Substitutions in a nanobody directed at an IS200-like transposase domain

A loop tryptophan was the most distinctive residue of the site on the target, a transposase IS200-like domain-containing protein from Methylobacter. All structures and binding effects described here were inferred by computation rather than observed.

Target sequence: MPSRRVAADLNAGTYYLTLTIQRWYYLFDRHNRWQILAESLRYCQENKGLELNGYVFMLNHLHLIATSPDMAGFLRDFKRFTSVKFKNNLETTEPSVLKLFVDDDGKYRFWIDTKPVSP

Starting nanobody (VHH) sequence: QVQLVETGGGLVQAGGSLRLSCAASGNTSSIEATGWYRQAPGKQRELVAAIYSDGGTNYADSVQGRFTISRDNAKNAVYLQMNSLTPEDTAVYFCNALVRVGRRRSDSDEYWGQGTQVTVSS

Predicted starting complex, target first:
């Protein structure tokens, strides 16, 4: 069975993306976690060539219409950046919730694999 | 390869109760989580409740204390008991599942049922 990682062949272009938190957990509605998402997207806009054509932020997922010269790189970097910030945030705000995101190999994983759809 | 079928929706008066059922078939031993989402007209689909393979549960704030999710492993079924219903609970309710496709729990696909209508009249 192949890995559910974001495919390395995602290229420049405009994509419809849904990024969902593991366990469908409602993570974004408290402890300034919306700000983690917003800051990470802003960083990618300013430094990684990301253009946001549309977005919706929900409690356990976000929808993006986004344009990038390297969509796979954006997704990898965004997930990596936000995961570090979620872990640090949860360590001080809700350590019992942090335990829910420990995977079978002992590592923290916050995001379900993304299946982008080109518009 | 999992199929999900929802039943138990219908019309109920405010203050009443309904019990939704989600029957799973196919590769059910790989189910890591089963959840209920709902979508009211003109609104985004939202998670209502989830139950995980370890027995843990999670609920939306709007239903905490009124709704209970449970699982019957012998029947491959997950239930949503909905009490103290209000018109704001009116929606199509969808069952979904996270099904492991790889070595780790995080390596999962989502499967969705077709939905069942719940209507709460005042």
């Amino acid at each position: 069975m192949p890995s559910r990682r974001v495919a390395a062949d995602l290229n420049a272009g405009t994509y419809y993306l849904t990024l969902t938190i593991q366990r469908w957990y409602y993570l974004f509605d408290r402890h300034n976690r919306w700000q983690i998402l917003a800051e990470s997207l802003r960083y990618c806009q300013e430094n990684k060539g990301l253009e946001l054509n549309g977005y919706v932020f929900m409690l356990n997922h976000l929808h993006l219409i986004a344009t990038s010269p390297d969509m796979a790189g954006f997704l990898r970097d965004f997930k990596r950046f936000t995961s570090v910030k979620f872990k640090n945030n949860l360590e001080t705000t809700e350590p019992s919730v942090l335990k829910l995101f420990v995977d079978d190999d002992g590592k923290y994983r916050f995001w379900i694999d993304t299946k982008p759809v080109s518009p | 390869q999992v199929q999900l079928v929802e039943t138990g929706g219908g019309l109920v008066q405010a203050g009443g109760s309904l019990r939704l059922s989600c029957a799973a078939s196919g590769n059910t031993s790989s189910i890591e989580a089963t959840g209920w989402y709902r979508q009211a007209p003109g609104k985004q689909r939202e998670l209502v409740a989830a139950i995980y393979s370890d027995g843990g549960t999670n609920y939306a704030d709007s239903v905490q204390g009124r709704f209970t999710i449970s699982r019957d492993n012998a029947k491959n079924a997950v239930y949503l008991q909905m009490n103290s219903l209000t018109p704001e609970d009116t929606a199509v309710y969808f069952c979904n599942a996270l099904v492991r496709v790889g070595r780790r729990r995080s390596d999962s696909d989502e499967y969705w049922g077709q939905g069942t209508q719940v209507t709460v009249s005042s």

Residues were numbered sequentially along each chain, not by an antibody scheme. The tryptophan, target W24, initially lay among binder A33, Y37, L47, A50, N96 and L98, while the binder's CDR3 also reached a charged target loop containing D103, D104 and R109. Each candidate was made from and compared with the parent, the best design up to that point.

(1) N96P replaced a CDR3 asparagine that rested against target W24. Incorporating it was predicted to boost affinity greatly, and this candidate became the parent. Proline also lay against W24, although binder A33 loosened its contact with that residue. A compact, rigid, nonpolar ring probably suited the indole better than a polar amide did.

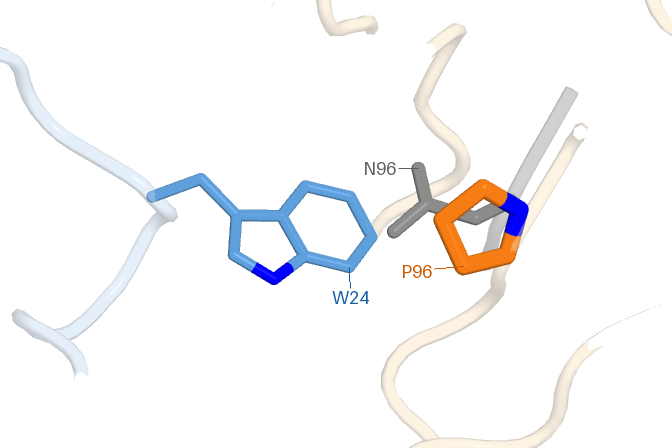
N96P beside target W24, with the old side chain in gray, the new one in orange and the target in blue. Throughout, dashed lines are the polar contacts of just the one model drawn; some don't hold up in repeat predictions, and the text doesn't count them.

(2) D109T removed a CDR3 carboxylate that sat near the similarly charged target D113. Per the model, it probably did not alter affinity, and the parent was kept. Threonine only grazed target S3 and K115, suggesting that the position contributed little.

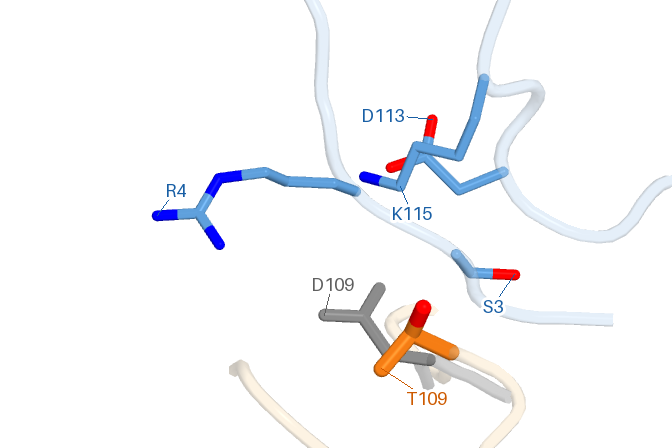
D109T with target S3, R4, D113 and K115.

(3) V101T/S108V changed two CDR3 residues: V101 had brushed target R5, and S108 had lightly touched target R5, I112 and D113. This form performed better than the parent in the prediction, and both substitutions were carried forward. T101 made no lasting contact, whereas V108 settled against I112. Binder Y37 also gained a hydrogen bond to target W24, and binder L98 a contact with target R23. The hydrophobic pairing with I112 was a plausible cause, but neither substitution was tested alone.

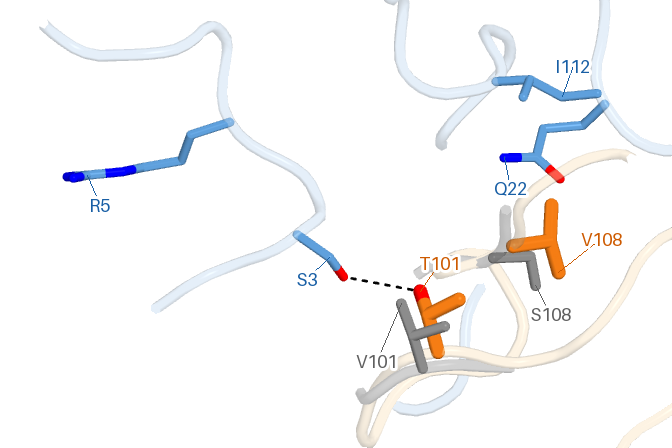
V101T/S108V with target S3, R5, Q22 and I112.

(4) A33F enlarged a CDR1 residue in marginal contact with target W24. It was predicted to disfavor binding strongly and was dropped. The nanobody could no longer be placed reliably, perhaps because a phenyl ring crowded the space occupied by the tryptophan.

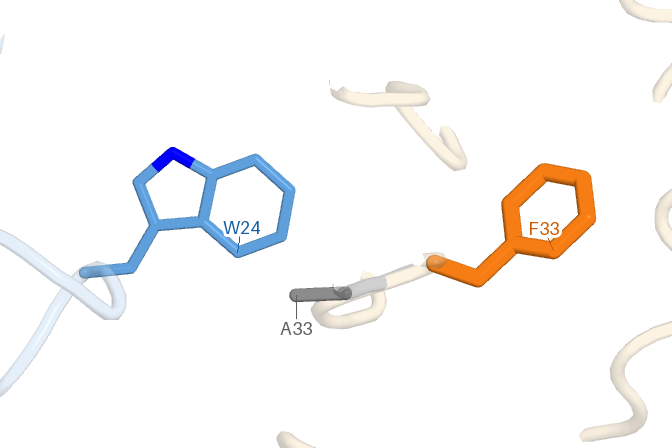
A33F laid onto the parent's pose, beside target W24.

(5) Y52V replaced a CDR2 tyrosine that lay against target R23 and hydrogen-bonded to its backbone. The computed effect was highly unfavorable, and the parent stood. No dependable binding mode emerged. Valine presumably lacked both the reach and the hydroxyl needed to engage that backbone.

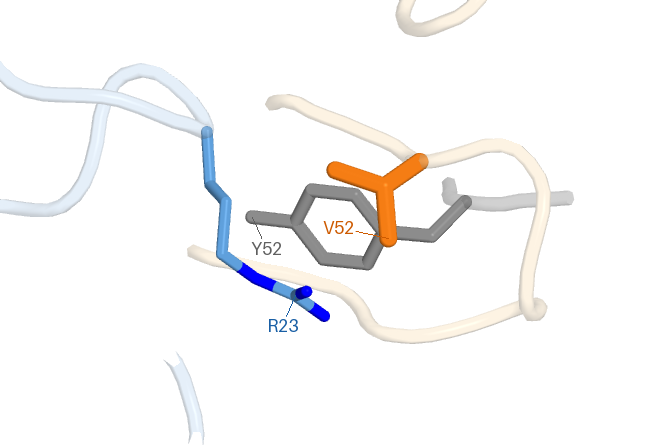
Y52V beside target R23.

(6) L98Y altered a CDR3 leucine nestled against target R23, W24 and I112. The predicted consequence for complex formation was a large loss, so leucine was retained. The model found no convincing arrangement, possibly because the longer, rigid tyrosine could not fit among these residues.

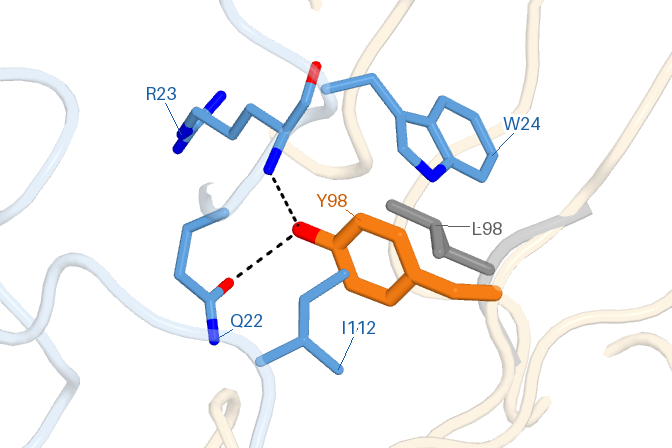
L98Y with target Q22, R23, W24 and I112.

(7) R103F/R104D replaced two CDR3 arginines. Binder R103 had skimmed target D104, while binder R104 had leaned on target D103 and, despite their shared charge, target R109. Incorporating the pair was predicted to reduce affinity sharply, and it was discarded. The geometry of the complex became uncertain. Losing positive charge and adding a carboxylate beside an acidic loop may have been responsible, although the two effects were not separated.

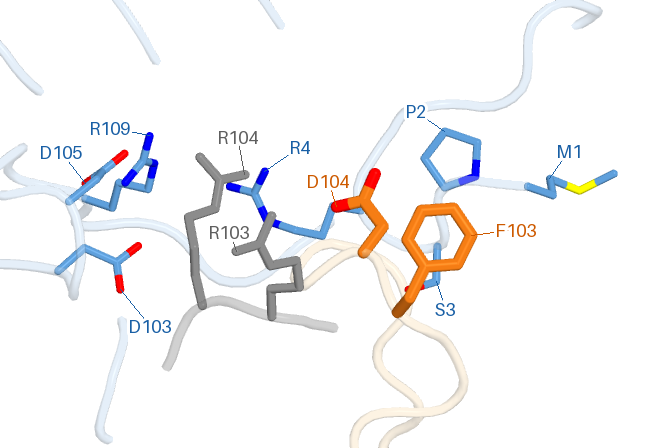
R103F/R104D laid onto the parent's pose, with target residues including D103, D105 and R109.

(8) Y52L/S106P changed the tyrosine at target R23 together with a CDR3 serine. That serine had formed backbone hydrogen bonds with target Q22 and D103, bonded to D103 through its side chain, and touched target R109. Per the model, the pair lowered affinity greatly, and the parent remained. No reliable complex was obtained. Leucine lacked the tyrosine hydroxyl and proline lacked a backbone NH, so either could have broken hydrogen bonds.

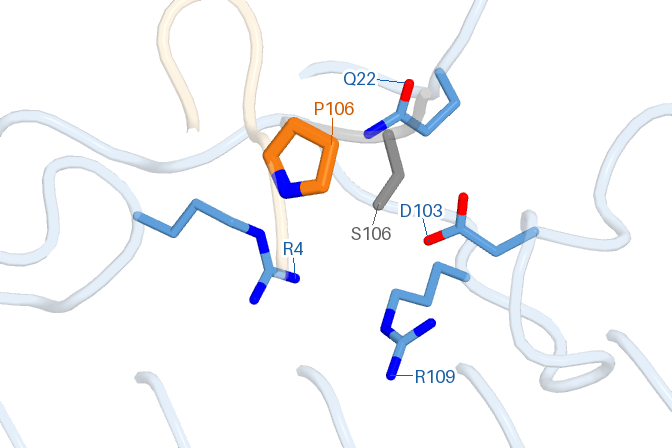
S106P laid onto the parent's pose, with target R4, Q22, D103 and R109.

(9) Y52L/L98M replaced the same tyrosine and the leucine contacting target R23, W24 and I112. This form was predicted to perform far worse than the parent and was set aside. M98 preserved the leucine's contacts, binder E110 gained one with I112, and L52 still touched R23 but made no hydrogen bond. The missing bond was a likely cause, though a cost from methionine could not be excluded.

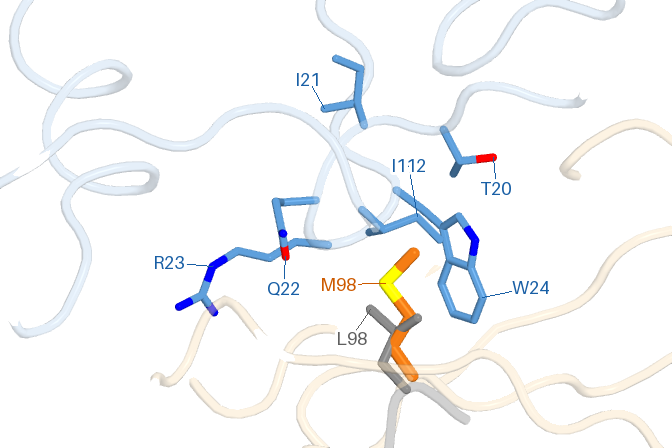
L98M with target T20, I21, Q22, R23, W24 and I112.

(10) V108M lengthened the CDR3 side chain resting on target I112. It strongly disfavored modelled binding and was not kept. Methionine only skimmed target I112, D113 and T114. Binder L98 lost its contact with target R23, and binder R105 loosened its hold on target D104, while new hydrogen bonds formed to target L100 and D113. The longer chain apparently shifted CDR3 instead of improving its fit.

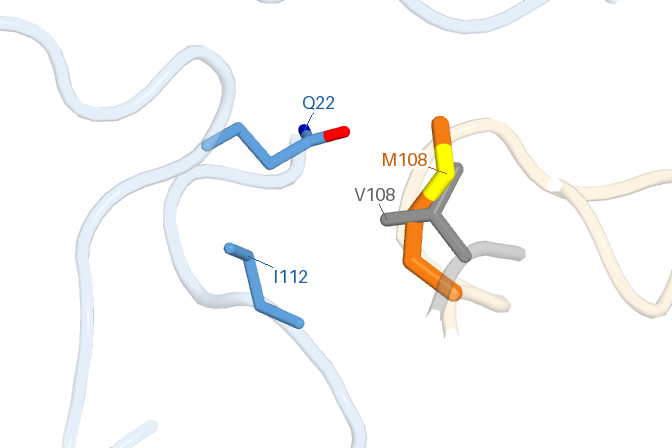
V108M with target Q22 and I112.

(11) S106D/D107W replaced the serine engaging target Q22, D103 and R109, along with a CDR3 neighbor that had no stable contact. The computed effect was very unfavorable, and the parent was unchanged. The binding mode was unresolved. Repulsion between binder D106 and target D103 was one possible reason, and the bulk of the added tryptophan another.

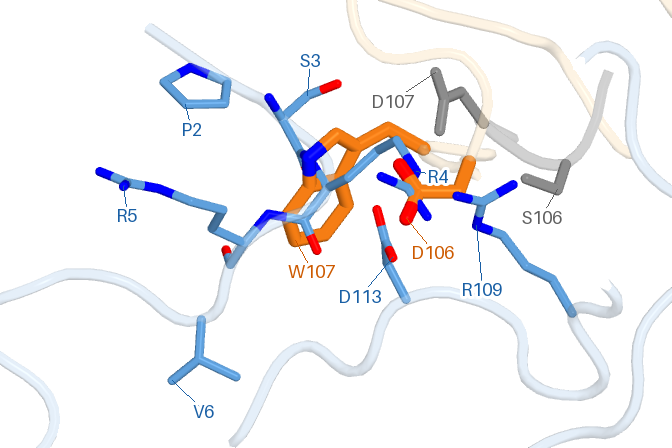
S106D/D107W laid onto the parent's pose, with target residues including R4, R5, R109 and D113.

(12) S106G removed the side chain of that serine, which had contacted target D103 and R109. The predicted consequence was a loss of affinity, and serine was retained. Glycine kept only the backbone bond to target Q22. Binder L98 and R104 also lost packing, although binder D107 gained a salt bridge with target R109. Added flexibility probably loosened this stretch of CDR3.

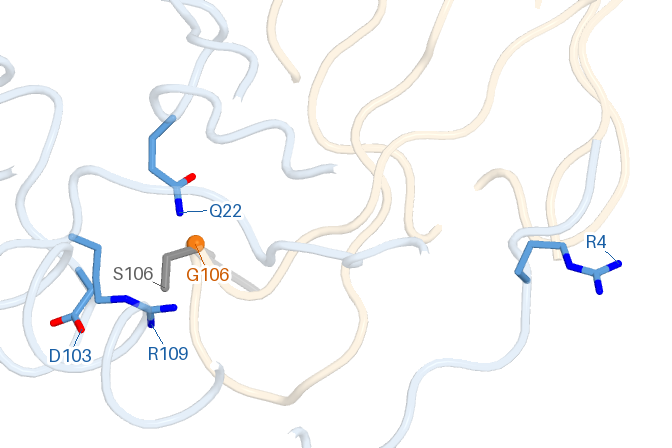
S106G with target R4, Q22, D103 and R109.

(13) P96F/D107N changed the proline against target W24 and the CDR3 aspartate without a steady partner. Incorporating both was predicted to reduce affinity greatly, and neither was kept. No trustworthy placement was found. Crowding of W24 by phenylalanine seemed plausible, but that substitution was not examined separately.

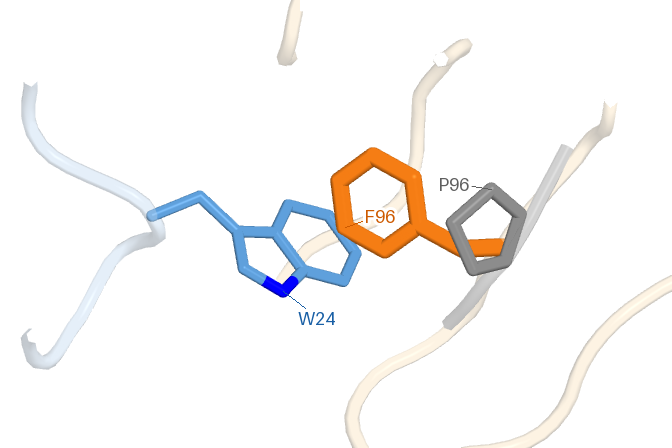
P96F laid onto the parent's pose, beside target W24.

(14) Y52F removed only the hydroxyl from the tyrosine bonded to the backbone of target R23. Per the model, it lowered affinity markedly, and the parent stood. The ring still lay against R23, but the hydrogen bond was gone, as were some binder contacts with target W24, D104 and I112. This pointed to the hydroxyl as essential, consistent with the valine and leucine candidates.

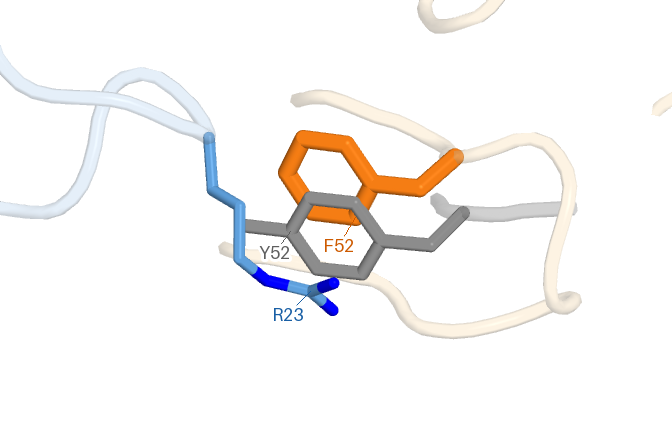
Y52F beside target R23.

(15) N58Y replaced a CDR2 asparagine in faint contact with target Y25. This form performed worse than the parent in the calculation and was dropped. Tyrosine merely brushed target Y26, and binder Y37 lost its hydrogen bond to target W24. The local contacts did not clearly explain the decline.

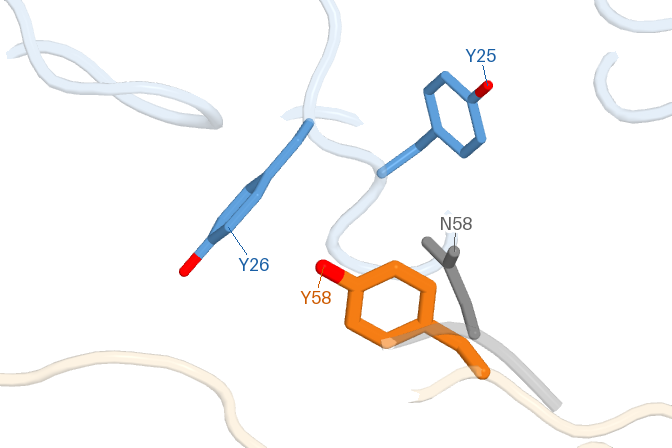
N58Y with target Y25 and Y26.

(16) A33G/V108A shortened the CDR1 residue bordering target W24 and the CDR3 residue seated on target I112. The pair was predicted to disfavor binding strongly and was discarded. G33 remained marginal, A108 barely reached I112, and the bond from binder Y37 to W24 disappeared. New salt bridges with target R23 and D113 evidently did not compensate. Weaker packing at I112 may have mattered, as may the flexibility of glycine.

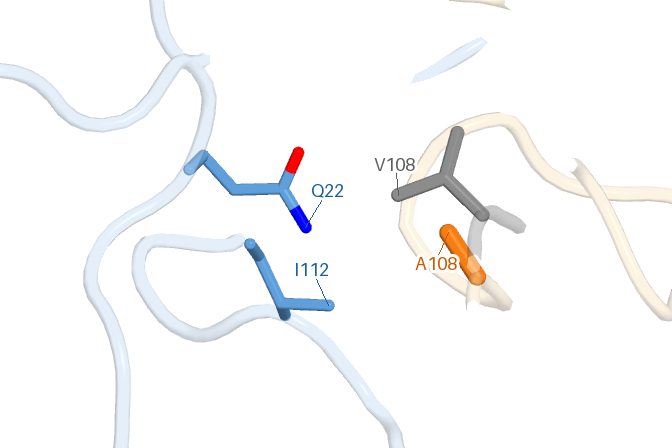
V108A with target Q22 and I112.

(17) S106K put a long, positive side chain in place of the serine at target Q22, D103 and R109. It had essentially no computed effect, and the parent was kept. Lysine preserved the backbone bonds, lay along target Q22, F101, D103 and R109, and hydrogen-bonded to the backbone of target L100. However, it approached the positive target R23, and binder R105 lost its salt bridge with target D104. Gains and losses appeared to cancel.

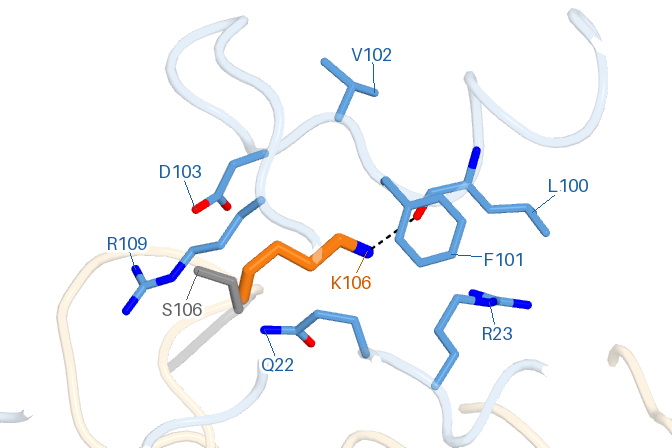
S106K with target Q22, R23, L100, F101, V102, D103 and R109.

The best design overall was candidate 3, carrying N96P/V101T/S108V. It was predicted to bind far better than the starting nanobody, with moderate confidence in the modelled interface.

Final sequence: QVQLVETGGGLVQAGGSLRLSCAASGNTSSIEATGWYRQAPGKQRELVAAIYSDGGTNYADSVQGRFTISRDNAKNAVYLQMNSLTPEDTAVYFCPALVRTGRRRSDVDEYWGQGTQVTVSS

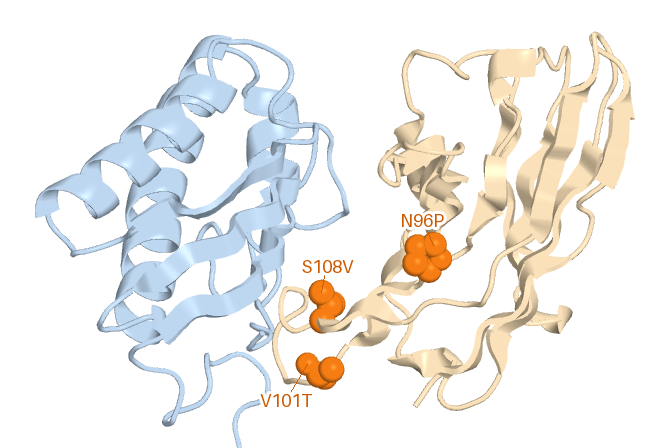
The final complex, with the target in pale blue, the binder in pale orange and the N96P/V101T/S108V side chains as orange spheres.

Taken together, the predictions favored a binder that enclosed target W24 without crowding it. Compact P96 and aliphatic L98 lined this site with framework Y37 and L47, while Y37 and E110 supplied hydrogen bonds. They also favored tyrosine at binder position 52, for its bond to the backbone of target R23, and valine at 108, sized to meet target I112. At the target's acidic loop, binder R100, R104 and R105 provided complementary charge, and position 106 accepted serine or lysine, both of which kept the backbone bonds to target Q22 and D103.

The predictions disfavored losing the Y52 hydroxyl and introducing aromatic residues at binder positions 33, 58 or 98, glycine at 106 or methionine at 108. Paired substitutions also cast doubt on phenylalanine at 96, proline or aspartate at 106, alanine at 108 and replacement of the arginines at 103 and 104.